# Nanobody design against a bacterial T/G mismatch-specific endonuclease

The starting design was a 125-residue nanobody, modelled against a bacterial T/G mismatch-specific endonuclease with CDR3 running along a strand and CDR1, CDR2 and part of the framework covering a helix. All structures here were computed, and every statement about binding comes from evaluating them rather than from measurement.

Target sequence: MQNVLSKNNKAEILIRKSIFRLGIRYRLHDNRLPGCPDIVIPKHKTVIFINGCLWHGHNCKRGAIPKTNIKYWTEKIKRNKERDFENIMDLFLLNWRVITIWECSFRGLGKDNINILASECYRFLISGERYLELDSSFKSLIYKAKSP

Starting nanobody: QVQLVESGGGSVQAGGSLRLSCAASGSTSSIIVVGWFRQAPGKEREGVAALDIGDGLIYYANSVKGRFTVSLDNAKNTVYLQMNSLKPEDTALYYCAALARTSYNGGALTGRLYWGQGTQVTVSA

The nanobody's V33, A50, D52 and Y59 gathered around the target's F85 on the helix, while its L109 and G111 made backbone hydrogen bonds to the strand spanning R130 to E133. Numbering is sequential along each chain, not an antibody scheme. Edits always refer to the nanobody, and each trial was compared with the working design, the best up to that point.

## Trial 1: G111I

G111I was predicted to weaken binding greatly. The glycine's backbone had hydrogen-bonded to the target's R130 and Y131, but with isoleucine no reliable binding mode emerged. A bulky, branched side chain probably could not fit so close to the strand.

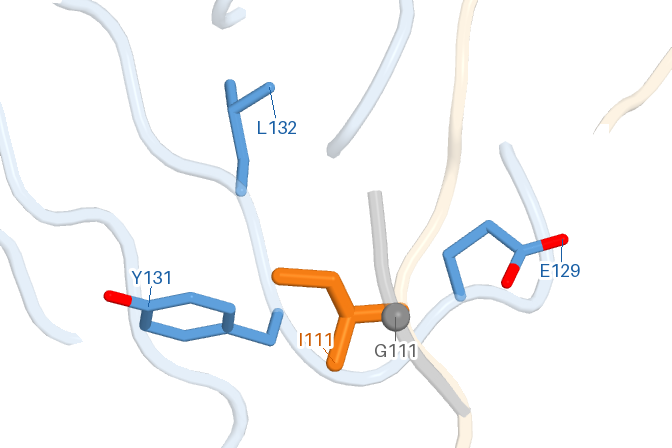
G111I overlaid on the earlier pose near E129, Y131 and L132, with the old side chain gray, the new one orange and target residues blue. The close-ups each come from a single predicted structure, whose polar contacts are dashed; the text follows the consensus of the predictions, so the two can differ.

## Trial 2: Y104N and R112S

With Y104N and R112S, predicted affinity was lower. Y104 had hydrogen-bonded to the target's S137, whereas the shorter asparagine found no stable partner. Serine gave up R112's salt bridge to the target's E129. The nanobody's T110 gained a hydrogen bond to that glutamate, but T102 stopped resting against it.

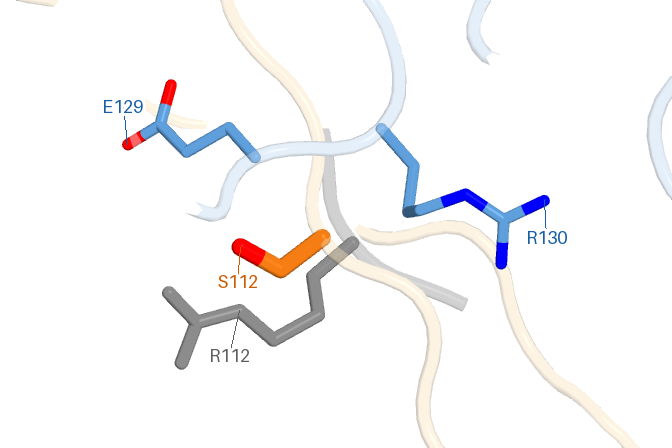
R112S beside the target's E129 and R130.

## Trial 3: A50Q and L109V

A50Q with L109V ranked far worse, and the complex could not be modelled with confidence. A50 had sat against the target's F85 and M89, a greasy patch that may not suit a longer, polar glutamine. L109 had contacted the target's Y131 and bonded to E133 through its backbone. Either edit could have been responsible.

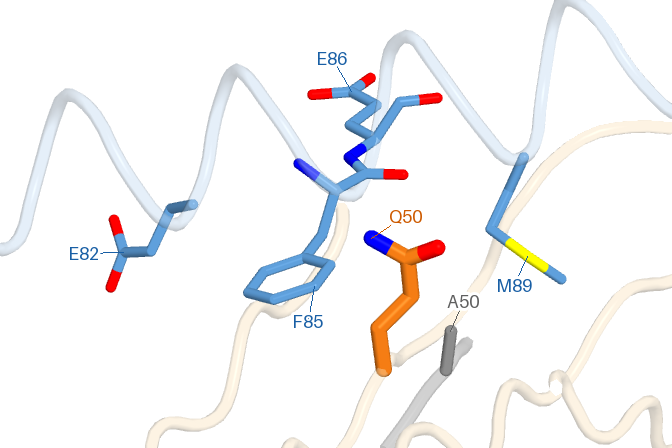
A50Q with the target's E82, F85, E86 and M89.

## Trial 4: G107H and L113Y

Predicted affinity fell steeply with G107H and L113Y. G107 had skimmed the target around D135 and S137, and L113 had leaned on its F92 and R130. The variant's placement was too uncertain to show which larger side chain caused trouble.

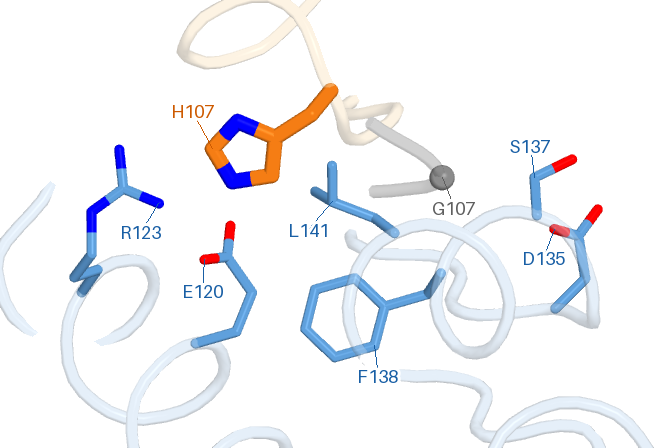
G107H overlaid on the earlier pose near the target's D135, S137 and F138.

## Trial 5: L99F and T110S

L99F and T110S together were predicted to be very harmful, leaving no dependable pose. L99 had nestled against the target's F92 and Y131, and T110 against E129. Crowding by the new ring or loss of threonine's methyl group might explain it.

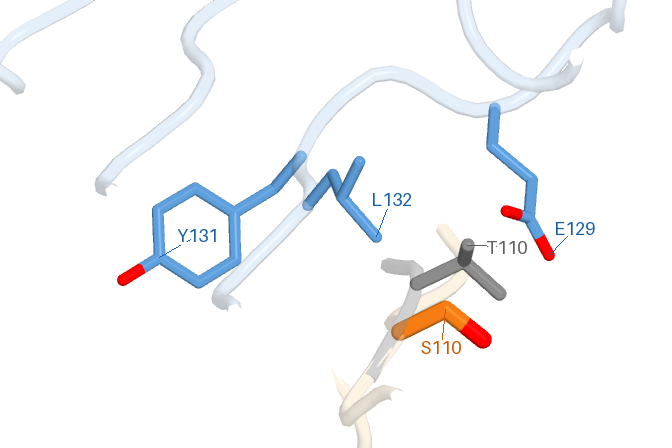
T110S near the target's E129, Y131 and L132.

## Trial 6: Y59F and G106Y

Y59F with G106Y left predicted affinity about the same. Without its hydroxyl, residue 59 kept contact with the target's F85 but lost E86. Tyrosine at 106 went beyond glycine's glancing contact, reaching the target's L141 and hydrogen-bonding to F138 and K144. Gains and losses may have cancelled, and neither edit was kept.

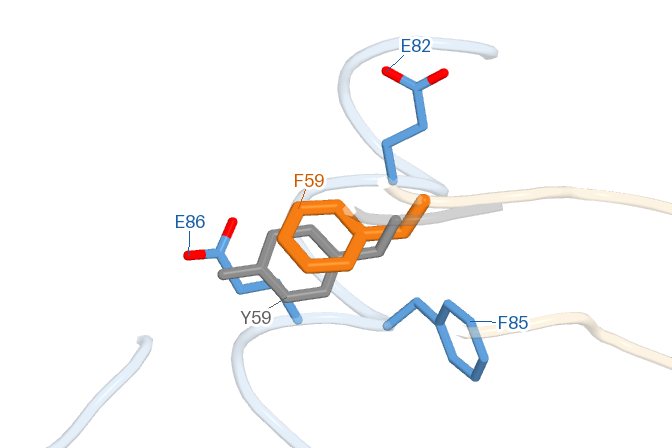
Y59F facing the target's E82, F85 and E86.

## Trial 7: D52Y and G106Y

D52Y paired with G106Y was predicted to be harmless, though no improvement. Y52 only grazed the target's F85, where aspartate had made fuller contact, and Y106 again met L141. The starting design remained the working design.

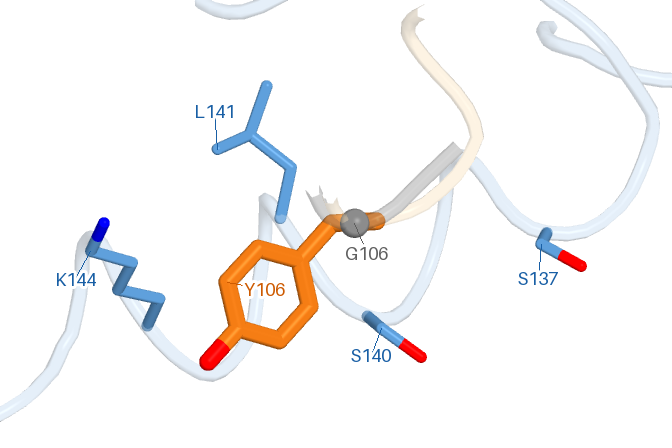
G106Y with the target's S137, S140, L141 and K144.

## Trial 8: A108I and G111A

Predicted affinity increased with A108I and G111A, and both were carried forward. Isoleucine kept alanine's contacts with the target's E120 and F138 and added L134, plausibly filling a hydrophobic hollow. A111 preserved the backbone bonds to R130 and Y131 while its methyl group met Y131, so this site apparently had room for a small side chain. The nanobody's Y104 also gained a hydrogen bond to D135. Neither edit was tested alone.

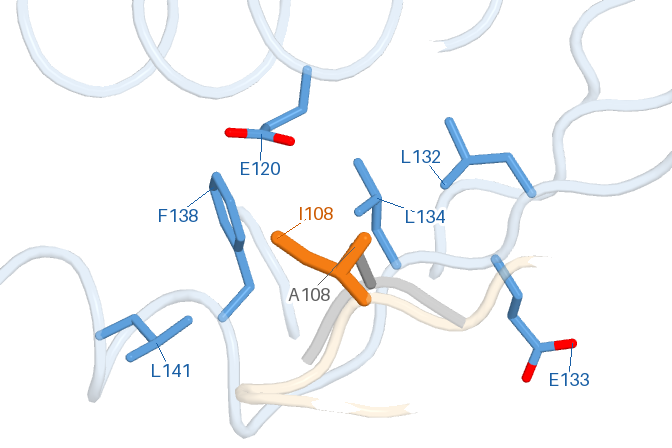
A108I among target residues including E120, L134 and F138.

## Trial 9: G106I and R112Y

G106I and R112Y ranked worse than the new working design. I106 touched the target's S137 but lacked glycine's backbone bond to F138. Y112 lay against G128 and E129 with no charge to form a salt bridge. As in trial 2, losing the arginine accompanied a decline, suggesting that the charge pair mattered.

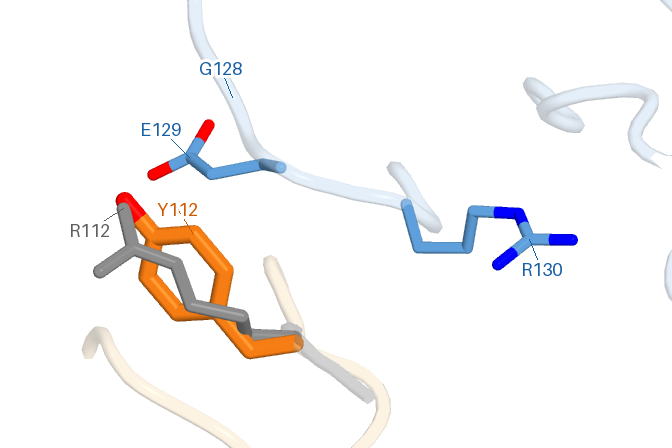
R112Y beside the target's G128, E129 and R130.

## Trial 10: D52M and A111T

D52M with A111T was predicted to weaken binding severely, and no trustworthy complex formed in the model. D52 had contacted the target's F85, and A111 the strand. Threonine branches next to the backbone, as isoleucine does, so trial 1 makes crowding at 111 the likelier cause, although methionine was not cleared.

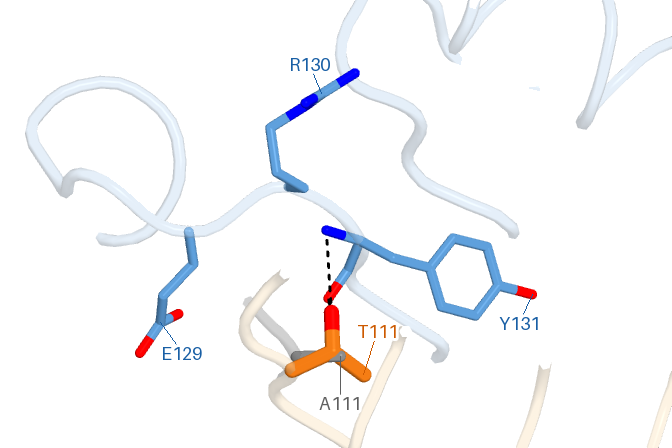
A111T against the target's E129, R130 and Y131.

## Trial 11: T102Y

On its own, T102Y ranked far worse. Tyrosine still hydrogen-bonded to the target's E129 but lacked threonine's snug fit. The nanobody's R101 gained a salt bridge to E133 and Y104 found new partners, while L99 lost Y131, and both Y104 and G107 lost their bonds to D135. The large ring seems to have rearranged CDR3 unfavorably.

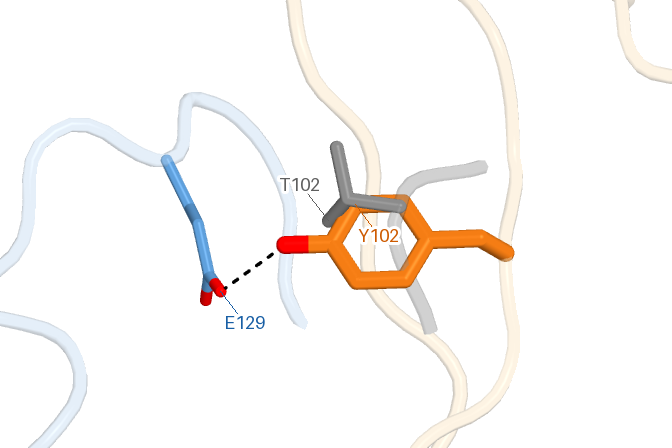
T102Y next to the target's E129.

## Trial 12: L57F

L57F was predicted to strengthen binding and joined the working design. Leucine had by then been contacting the target's K81, E82 and F85, and phenylalanine extended that reach to K78. Its flat ring probably covered more of the helix, including the hydrocarbon stems of the lysines. The nanobody's K65 also gained a salt bridge to E82.

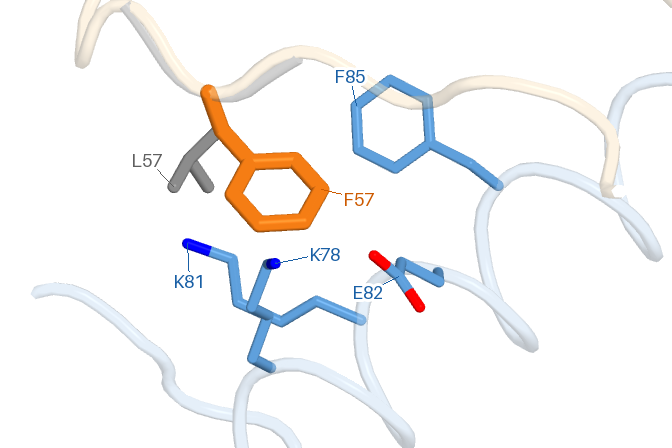
L57F by the target's K78, K81, E82 and F85, with the old binder overlaid on the new pose.

## Trial 13: D52L and L113F

Predicted affinity was higher with D52L and L113F, so both were kept. Aspartate now only brushed the target's F85, whereas leucine settled against it, a natural nonpolar match. F113 retained leucine's partners, F92 and R130, offering them an aromatic face. The nanobody's Y59 gained a hydrogen bond to D90, while some framework contact with the helix was lost. The credit could not be divided between the edits.

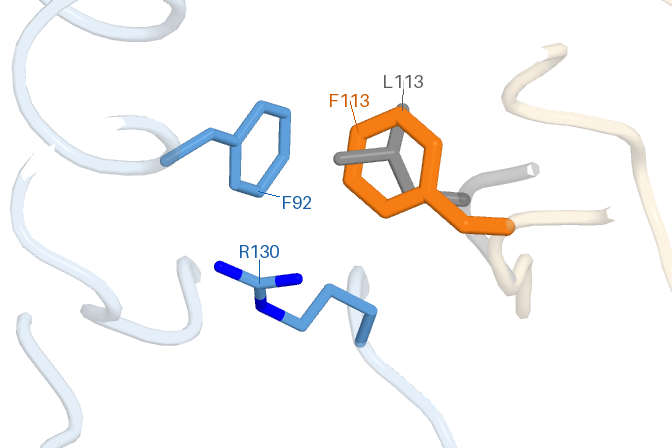
L113F against the target's F92 and R130.

## Trial 14: F57Q and G107Y

F57Q and G107Y brought a large decrease in predicted affinity. Glutamine made only faint contact with the helix that phenylalanine had covered. Y107 reached the target's S137, S140, L141 and K144 but gave up glycine's backbone bond to D135, and the nanobody's Y104 also lost D135. The new contacts evidently did not compensate.

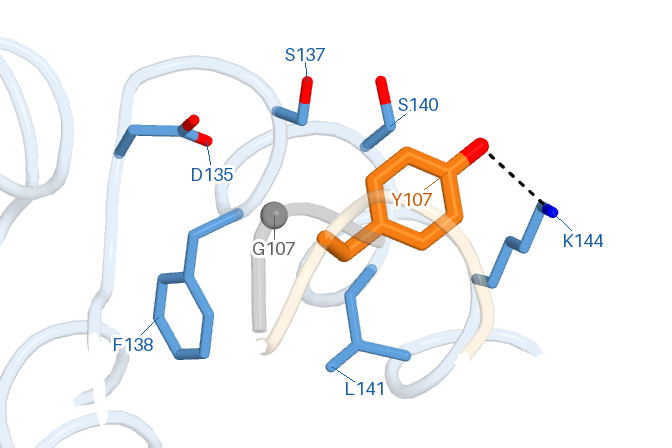
G107Y near the target's D135, S137, L141 and K144.

## Trial 15: V33W and T110I

V33W with T110I was predicted to be harmful. Tryptophan added the target's F92 to valine's partners, F85 and M89, and I110 touched L132 as well as E129. However, the nanobody's T102 lost its hold on E129, which may have outweighed the extra hydrophobic contact.

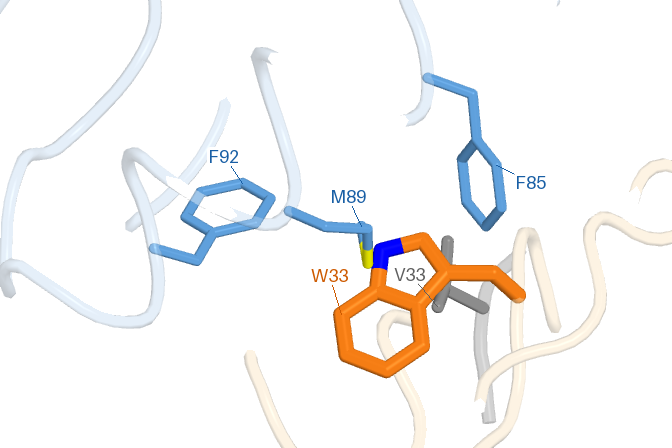
V33W facing the target's F85, M89 and F92.

## Trial 16: F57W and G107D

The F57W and G107D variant ranked far worse. Though larger, tryptophan contacted only the target's K81 and E82, missing K78 and F85. D107 touched S137 but lost the backbone bond to D135, whose like charge may have repelled it. The nanobody's Y104 again lost D135, and L99 lost Y131.

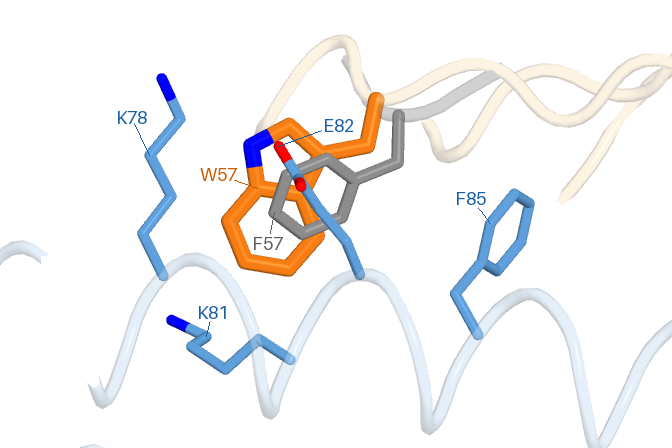
F57W with the target's K78, K81, E82 and F85.

## Trial 17: L51A

L51A made little difference to predicted affinity and was not kept. Leucine and alanine both lay at the fringe of the target's F85, so this side chain probably contributed little to the interface.

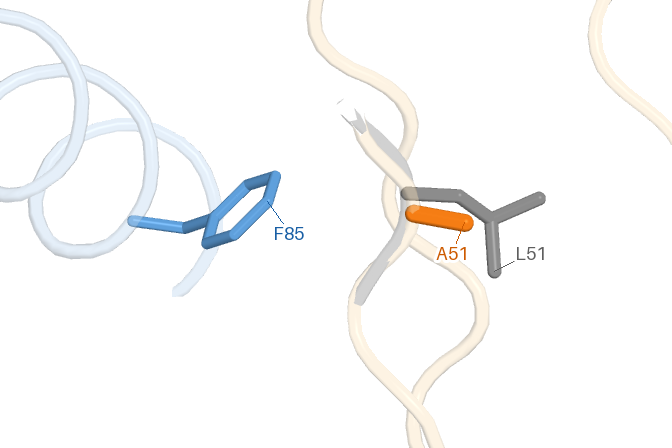
L51A near the target's F85.

## The final design

The best design came from trial 13 and carried D52L, L57F, A108I, G111A and L113F. It ranked far better than the start, and its interface was predicted with confidence.

Final nanobody: QVQLVESGGGSVQAGGSLRLSCAASGSTSSIIVVGWFRQAPGKEREGVAALLIGDGFIYYANSVKGRFTVSLDNAKNTVYLQMNSLKPEDTALYYCAALARTSYNGGILTARFYWGQGTQVTVSA

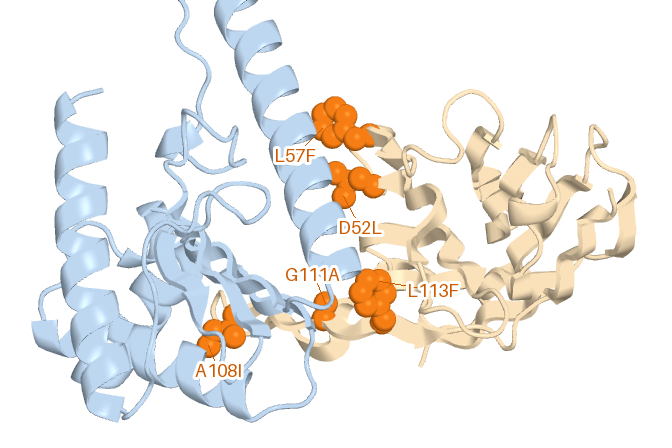
The final complex, with the target pale blue, the nanobody pale orange and side chains that differ from the start shown as orange spheres.

## What the predictions favor

On the target's helix, the predictions favor nonpolar cover around F85, M89 and F92, supplied by the nanobody's V33, L52, F57, Y59, L99 and F113. Phenylalanine at 57 has the clearest support, having helped alone. At the edges, the nanobody's D55 pairs with K81 and Y59 bonds to D90.

Along the strand, they favor preserving the backbone bonds from binder positions 109 and 111, with a side chain as small as alanine at 111 and a hydrophobic isoleucine at 108 facing the target's L134 and F138. The target's E129 appears to want a compact threonine at 102 and a positive charge at 112, while D135 is served by the binder's Y104 and G107.

The predictions argue against branched residues at 111, tyrosine at 102 and replacing G107 or R112, although those last two positions were changed only alongside others. Added contacts were no guarantee of higher predicted affinity, especially when CDR3 loosened its hold on E129 or D135.